The target was 2-amino-4-hydroxy-6-hydroxymethyldihydropteridine pyrophosphokinase, an enzyme of folate biosynthesis, from an unclassified Leptospira.

Target sequence: MKSYLSLGTNLGDRELYLEKARDLLHNPPLCEIIQVSKILNTKAMDFTNQPDFLNQVIEIETILQPLELLNFTQSIESKIGRLKRFDKGPREIDIDILLYESVDELDSERLTLPHHSIDSRPFIIKLLEEIKKSPKLGE

The starting design was a helical minibinder of 84 residues: MLSEEQKEKVLERISFFISLIRKTMSEPDGDFEKAVQFVENAFDIIEFKLEELGEDDETKKLRKEYDELKAEYKKRIAEEEAKQ

Here is the predicted structure of the unmutated complex.
């Protein structure tokens, strides 16, 4: 099954956290990274004094069902967050499930598909369109 | 509470991951580190699924099979590390 994830980070070594998230996500046949978008720097919307976000959209192939995939991505968020034991605040990485093939809509306590950021954050759409329309951009 | 249909699907899903783990462990050639990563991630998925089920006789059978698989895995890891 094909799915699309967004990776976001605005704390600590942001490029390192994106790299670690990609490394942990890539574990065939559970989850295989097929394509990655460019990394996009964006400003925090709620607080002007927060660090900027690095964002990336990832296309994956997975055997995991939607809630299994959620558990898997949450486990990765926890592993990366634990690398900074002195932080009591938000996790250093957010991994969101944007879309899941053959699931047009899901609305449950734990997971909503499509993810709400698709409608609320224009850069997510741009990164998704880049991956979907240009599968032959190479690596 | 899960319906009987939902429960049956969860049990089938756990059995699927158990079978996949056994297949991975039985393959003689492969990247050991990646195989370990896969098996441990699959164990985590099984643990989450087991938490959905509660405790009854059918679940107890599957938990026993899973515990035996974990013991076999630990033995295989110890054997591979002893070769180092």
């Amino acid at each position: 099954m094909k799915s699309y994830l967004s990776l976001g980070t605005n704390l600590g070594d942001r490029e390192l956290y994106l790299e670690k998230a990609r490394d942990l996500l890539h574990n065939p046949p559970l989850c295989e990274i097929i394509q990655v978008s460019k990394i996009l720097n964006t400003k925090a919307m709620d607080f002007t004094n927060q660090p900027d976000f690095l964002n990336q959209v990832i296309e994956i192939e997975t055997i995991l069902q939607p809630l299994e995939l959620l558990n898997f991505t949450q486990s990765i968020e926890s592993k990366i967050g634990r690398l900074k034991r002195f932080d009591k605040g938000p996790r250093e990485i957010d991994i969101d499930i944007l879309l899941y093939e053959s699931v047009d809509e899901l609305d449950s306590e734990r997971l909503t598909l499509p993810h709400h950021s698709i409608d609320s954050r224009p850069f997510i759409i741009k990164l998704l369109e880049e991956i979907k329309k240009s599968p032959k951009l190479g690596e | 509470m899960l319906s009987e249909e939902q429960k049956e699907k969860v049990l089938e899903r756990i059995s699927f991951f158990i079978s996949l783990i056994r297949k991975t462990m039985s393959e003689p050639d492969g990247d050991f580190e990646k195989a370990v990563q896969f098996v441990e991630n699959a164990f985590d998925i099984i643990e989450f699924k087991l938490e959905e089920l509660g405790e009854d006789d059918e679940t107890k059978k599957l938990r026993k099979e899973y515990d035996e698989l974990k013991a076999e895995y630990k033995k295989r890891i110890a054997e591979e590390e002893a070769k180092q």

The site spanned two stretches of the target, Asp23 to Leu30 and Ile63 to Lys79, each part helix and part loop. Hydrophobic residues such as Leu30, Leu64 and Phe72 lay among polar ones such as Asn27 and Glu68, facing the binder's first two helices. All complexes described here were computer models, and the binding outcomes were predictions drawn from them, not measurements.

## Variant 1: position 13

The first mutation put tyrosine in place of Arg13, in the binder's first helix. The arginine hydrogen-bonded to the backbone of the target's Ile63, lay against Gln65 and formed a salt bridge with Glu68. Taken on its own, the mutation appeared to disfavor predicted binding strongly. The variant could not be placed reliably on the target, probably because tyrosine lacks arginine's positive charge and multiple hydrogen-bond donors.

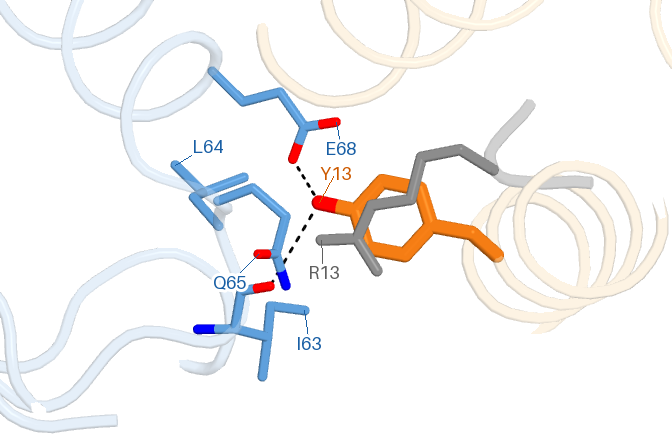
Tyrosine in place of Arg13 near Ile63, Gln65 and Glu68, with the old side chain gray, the new one orange and target residues blue. The close-ups each come from a single predicted structure, whose polar contacts are dashed; the description keeps to bonds found in a majority of the models.

## Variant 2: position 38

Tyrosine was tried in place of Phe38, a second-helix residue that rested on the target's Pro29 and Leu30 and made a backbone hydrogen bond to Asn27. Predicted binding was looser than for the best design so far, still the starting one. The same contacts persisted, so they did not explain the loss. The added hydroxyl may have been poorly suited to this nonpolar patch.

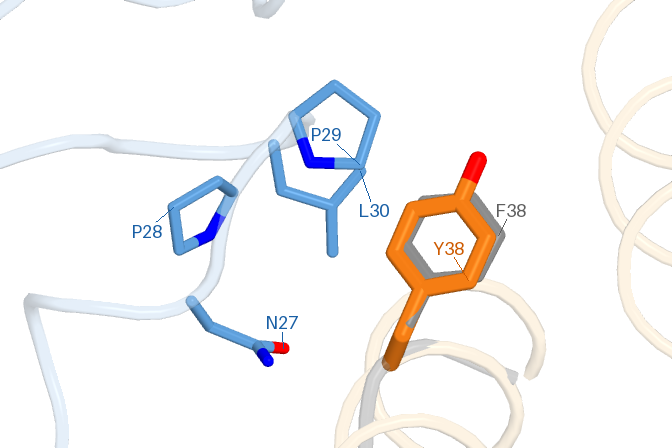
Tyrosine in place of Phe38, beside the target's Asn27, Pro29 and Leu30.

## Variant 3: position 41

Leucine went in place of Asn41, which, from the second helix, hydrogen-bonded to the target's Asn27 and touched Leu30 and Phe72. Modeled binding after this mutation was weaker. Leucine met Asn71 and Phe72 instead. The binder's Gln37 gained a hydrogen bond to the target's Asn27, but Phe38 lost its own, and Ile45 left the target's Leu64. The bulkier side chain may have unsettled its neighbors.

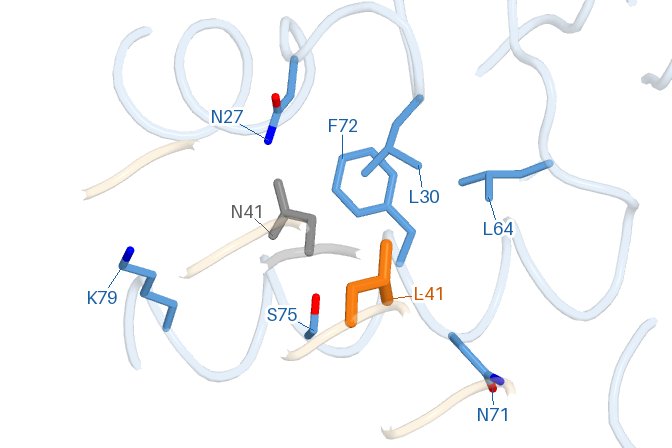
Leucine in place of Asn41, with the target's Asn27, Leu30, Asn71 and Phe72.

## Variant 4: position 48

This variant carried leucine in place of Phe48, whose ring lay against the target's Asn71 farther along the binder's second helix. Its predicted affinity roughly matched that of the best design so far, and it was not kept. Leucine preserved the contact, although the binder's Ile45 lost touch with the target's Leu64. An aromatic ring seemed dispensable here.

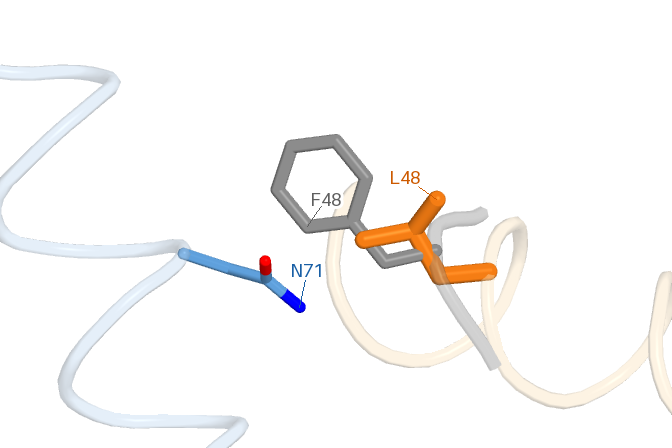
Leucine in place of Phe48, next to the target's Asn71.

## Variant 5: positions 13 and 20

Isoleucine in place of Arg13 was combined with alanine in place of Leu20. In the first helix, the arginine engaged the target's Ile63, Gln65 and Glu68, while the leucine only grazed Ile63. For the modeled complex, the pair was a sharply affinity-reducing change, and no dependable binding arrangement emerged. Losing arginine's polar bonds was the likelier cause, though the two mutations were not separated.

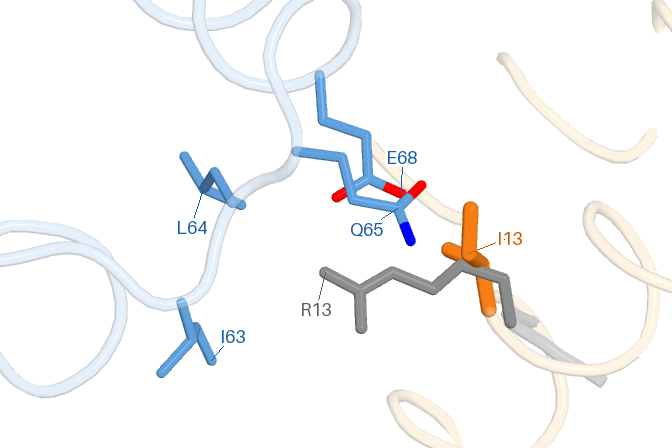
Isoleucine in place of Arg13 near the target's Ile63, Gln65 and Glu68, with the variant superimposed on the earlier design's pose.

## Variant 6: position 41

Lysine was introduced in place of Asn41, the binder residue lying among the target's Asn27, Leu30 and Phe72. With lysine, computed binding came out far weaker than for the best design so far. The model settled on no trustworthy pose. A long, charged side chain was probably hard to accommodate against this largely hydrophobic surface.

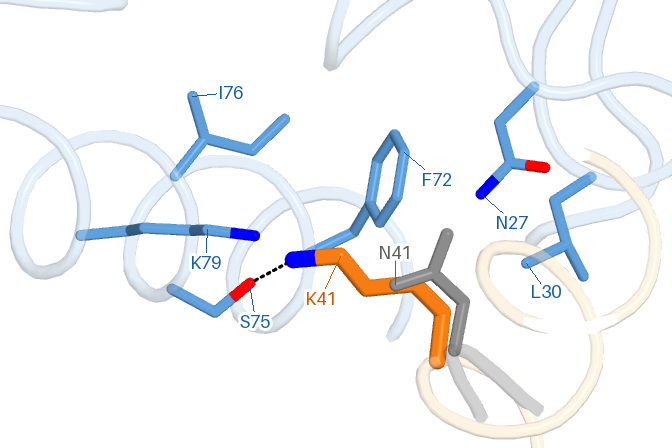
Lysine in place of Asn41, with the target's Asn27, Leu30, Phe72 and Lys79.

## Variant 7: positions 20 and 41

Glutamate in place of Leu20 removed a slight contact with the target's Ile63, and glutamine in place of Asn41 lengthened the side chain that bonded to Asn27. Taken together, the mutations appeared to disfavor predicted binding. Glutamate merely brushed the target's Pro29. Glutamine still touched Leu30 and Phe72 but bonded to Ser75, and the binder's Gln37 and Phe38 both lost contacts with the target's Asn27. A looser hold on that loop may have been responsible.

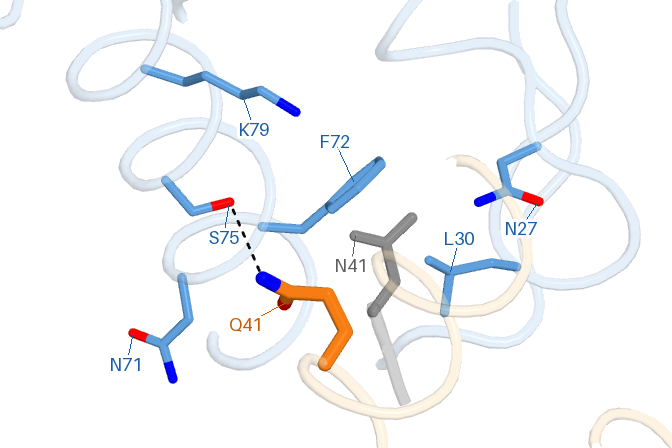
Glutamine in place of Asn41, with the target's Asn27, Leu30, Phe72 and Ser75.

## Variant 8: positions 13 and 37

This variant had histidine in place of Arg13, the partner of the target's Ile63, Gln65 and Glu68, and arginine in place of Gln37, which leaned on Asn27 from the second helix. Predicted binding was much looser than for the best design so far. Histidine hydrogen-bonded to the target's Gln65 and Glu68, but the salt bridge and the bond to Ile63 were gone. The new arginine paired with the target's Asp23 and touched Leu24, gains that perhaps could not offset the losses at position 13.

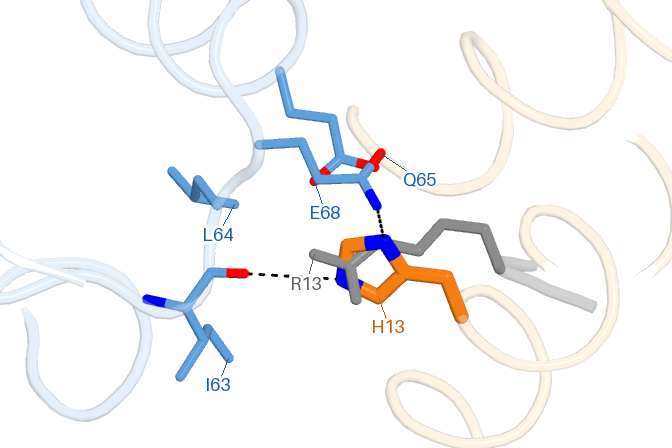
Histidine in place of Arg13, facing the target's Ile63, Gln65 and Glu68.

## Variant 9: positions 37 and 41

Lysine in place of Gln37 accompanied alanine in place of Asn41. Both original residues contacted the target's Asn27, and the asparagine also touched Leu30 and Phe72. Modeled binding after these mutations was stronger, and the variant became the best design so far.

Lysine hydrogen-bonded to the backbone of the target's Asp23 and His26, lay along Leu24 and Asn27, and made a backbone hydrogen bond to Asn27. The binder's Lys34 gave up its bond to His26, and alanine only skimmed the asparagine's former partners. Lysine's amino group plausibly suited the carbonyls exposed at the end of the target helix, while alanine may have eased crowding. Neither mutation was tested alone.

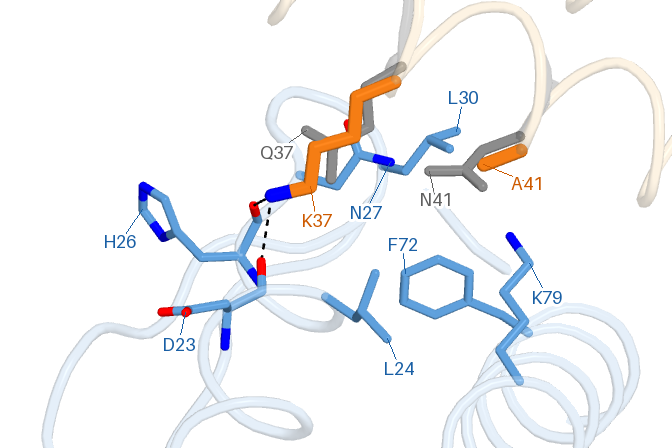
Lysine in place of Gln37 and alanine in place of Asn41, with the target's Asp23, His26, Asn27, Leu30 and Phe72.

## Variant 10: position 13

The design carrying Lys37 and Ala41 received asparagine in place of Arg13, which still engaged the target's Ile63, Gln65 and Glu68. Predicted affinity decreased greatly relative to the best design so far. No convincing complex was obtained. Although polar, asparagine was presumably too short to span these partners, and it had no charge to pair with Glu68.

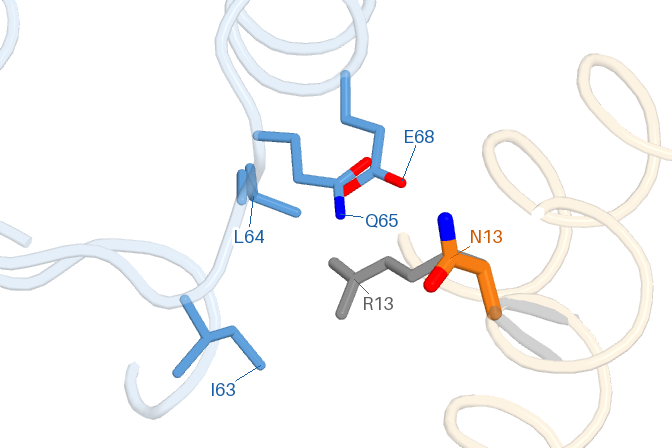
Asparagine in place of Arg13 near the target's Ile63, Gln65 and Glu68, with the variant overlaid on the earlier design's pose.

## Variant 11: positions 37 and 42

Glutamate was put in place of Lys37, which bonded to the target's Asp23, His26 and Asn27, and leucine in place of Ala42, which scarcely reached Leu30. In the modeled complex, this was a strongly affinity-reducing change. Leucine rested on the target's Leu30, but glutamate kept only glancing contact with Leu24 and Asn27. A carboxylate cannot donate hydrogen bonds to carbonyls and may have been repelled by Asp23, although crowding by the leucine could also have contributed.

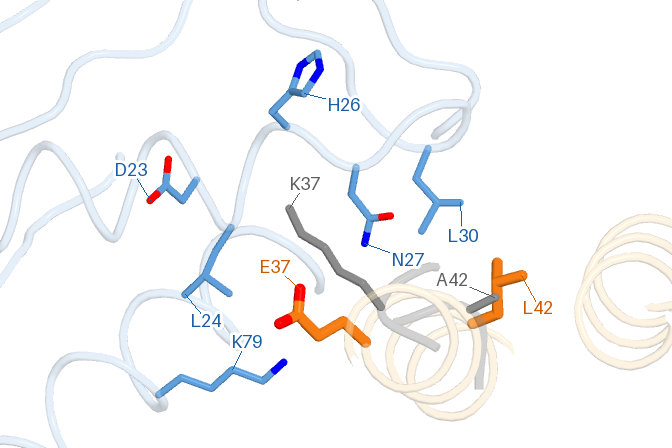
Glutamate in place of Lys37 and leucine in place of Ala42, with the target's Asp23, Leu24, Asn27 and Leu30.

## Variant 12: position 16

Lysine was tried in place of Phe16, a first-helix residue resting on the target's Ile63. With this mutation, computed binding came out about equal to that of the best design so far, which was retained. Lysine made no lasting target contact, while the binder's Phe48 gained contacts with the target's Leu67 and Glu68. The ring at position 16 apparently contributed little, or its loss was compensated.

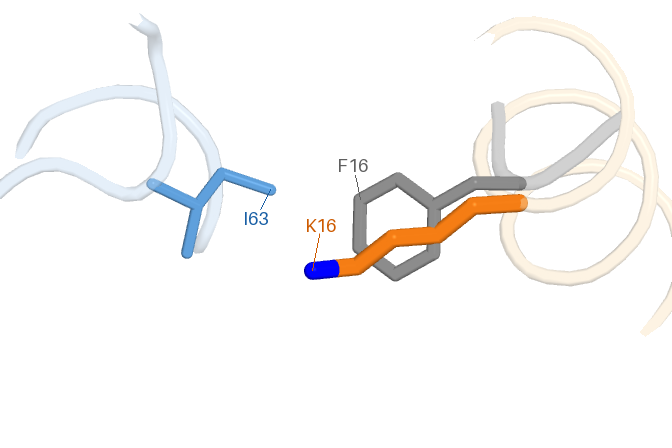
Lysine in place of Phe16, near the target's Ile63.

## Variant 13: position 48

Histidine went in place of Phe48, which lay against the target's Asn71. Taken on its own, the mutation appeared to disfavor predicted binding heavily. Histidine held no stable contact with the target, and the binder's Ile45 parted from the target's Glu68. Since leucine had been tolerated, hydrophobic character probably mattered more here than having a ring.

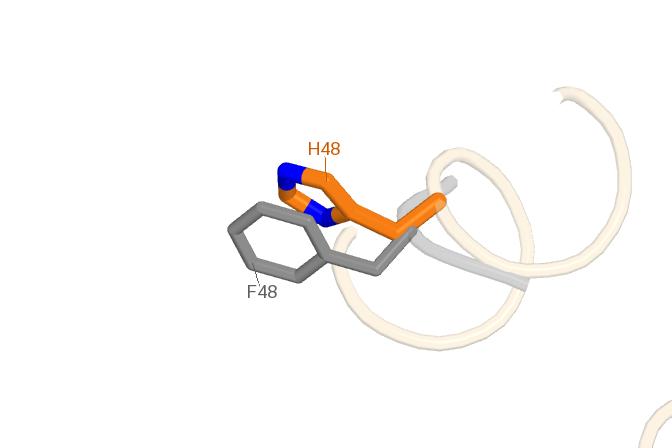
Histidine in place of Phe48, with the old binder superimposed on the new pose and no target residue close enough to draw.

## Variant 14: positions 13 and 49

Lysine in place of Arg13 was paired with arginine in place of Lys49, in the second helix. Both original residues formed salt bridges with the target's Glu68, and Arg13 also engaged Ile63 and Gln65. Predicted binding was far looser than for the best design so far, and the binder's placement became uncertain. Both charges were conserved, suggesting that the geometry of the guanidinium group at position 13 mattered, though the new Arg49 may have shared responsibility.

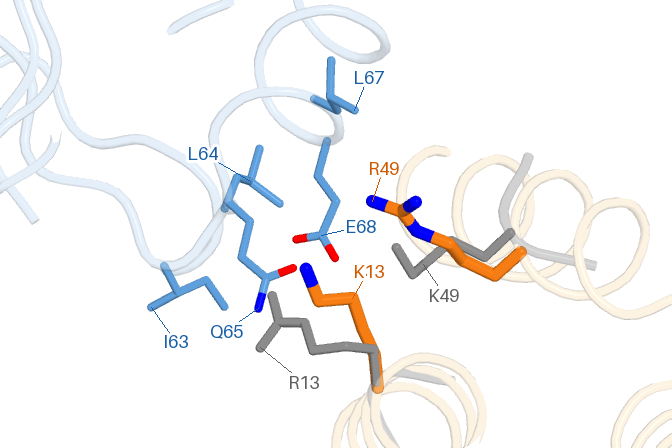
Lysine in place of Arg13 and arginine in place of Lys49 near the target's Ile63, Gln65 and Glu68, with the variant laid over the earlier design's pose.

## Variant 15: position 38

This variant carried valine in place of Phe38, which covered the target's Pro29 and Leu30 and bonded through its backbone to Asn27. Modeled binding after the mutation was about the same, and it was not carried forward. Valine kept both nonpolar contacts without the hydrogen bond, and the binder's Ala41 settled against the target's Phe72. Considered alongside tyrosine, this suggested that a smaller hydrophobic group was easier to accept than an added hydroxyl.

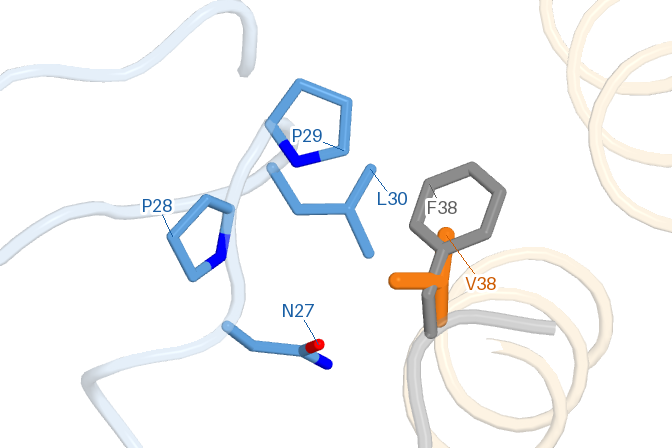
Valine in place of Phe38, beside the target's Asn27, Pro29 and Leu30.

## Variant 16: positions 45 and 49

Phenylalanine in place of Ile45 was combined with glutamate in place of Lys49. The isoleucine nestled against the target's Leu30, Leu64 and Glu68, and the lysine paired with Glu68. Predicted affinity fell steeply relative to the best design so far, and no reliable pose was found. The ring may have overfilled its space, the glutamate may have repelled the target's Glu68, or both.

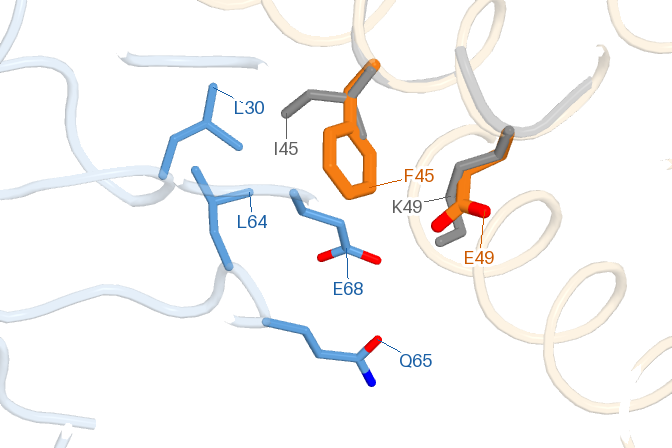
Phenylalanine in place of Ile45 and glutamate in place of Lys49 near the target's Leu30, Leu64 and Glu68, with the variant overlaid on the earlier design's pose.

## Variant 17: position 49

Leucine was introduced in place of Lys49, which lay against the target's Glu68 and formed a salt bridge with it. For the modeled complex, this was an affinity-enhancing change, and it was kept. Leucine hardly reached Glu68, but the binder's Phe48 gained contact with the target's Leu67, and the binder's Glu52 formed a salt bridge with the target's Arg110. With Arg13 already pairing with Glu68, the lysine may have been redundant, and helix-favoring leucine may have let this end of the helix sit better.

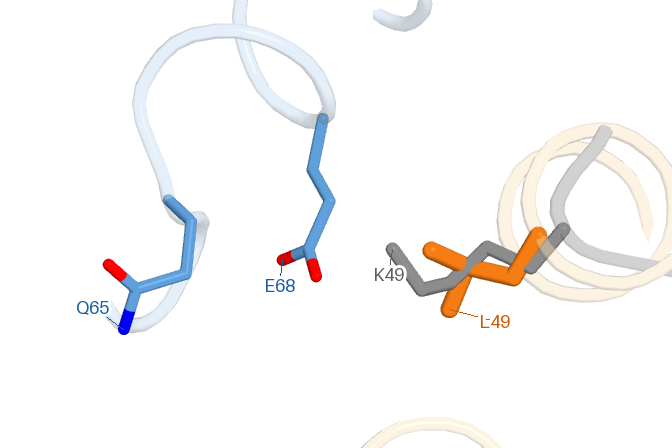
Leucine in place of Lys49, near the target's Gln65 and Glu68.

## The resulting design

The best design overall was variant 17, with lysine in place of Gln37, alanine in place of Asn41 and leucine in place of Lys49. It was predicted to bind far better than the starting design, and its interface was modeled with confidence.

Final sequence: MLSEEQKEKVLERISFFISLIRKTMSEPDGDFEKAVKFVEAAFDIIEFLLEELGEDDETKKLRKEYDELKAEYKKRIAEEEAKQ

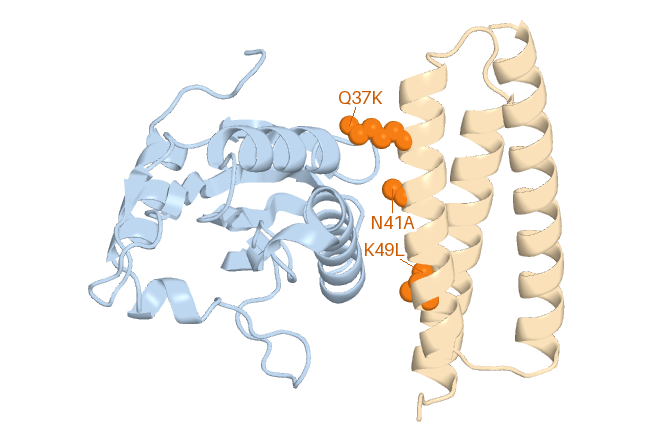
The final complex, with the target pale blue, the binder pale orange and the side chains that differ from the start shown as orange spheres.

## What the target asked of a binder

The predictions favored arginine at binder position 13, joining the target's Ile63 backbone, Gln65 and Glu68. Every variant that replaced it fared far worse. They also favored lysine at 37, bonding to the backbone of the target's Asp23 and His26, together with a small alanine at 41.

Hydrophobic contacts filled out the modeled interface. The binder's Phe17 and Ile45 covered the surface around the target's Leu64, position 38 accepted phenylalanine or valine against Pro29 and Leu30, and position 48 accepted phenylalanine or leucine against Asn71. Leucine was preferred to lysine at 49, with the binder's Glu52 reaching the target's Arg110, whereas position 16 tolerated the loss of its ring.

The predictions argued against bulkier side chains at 41 and against polar rings at 38 and 48. They also discouraged acidic residues at 37 and 49 and larger residues at 42 and 45, although that evidence came only from paired mutations.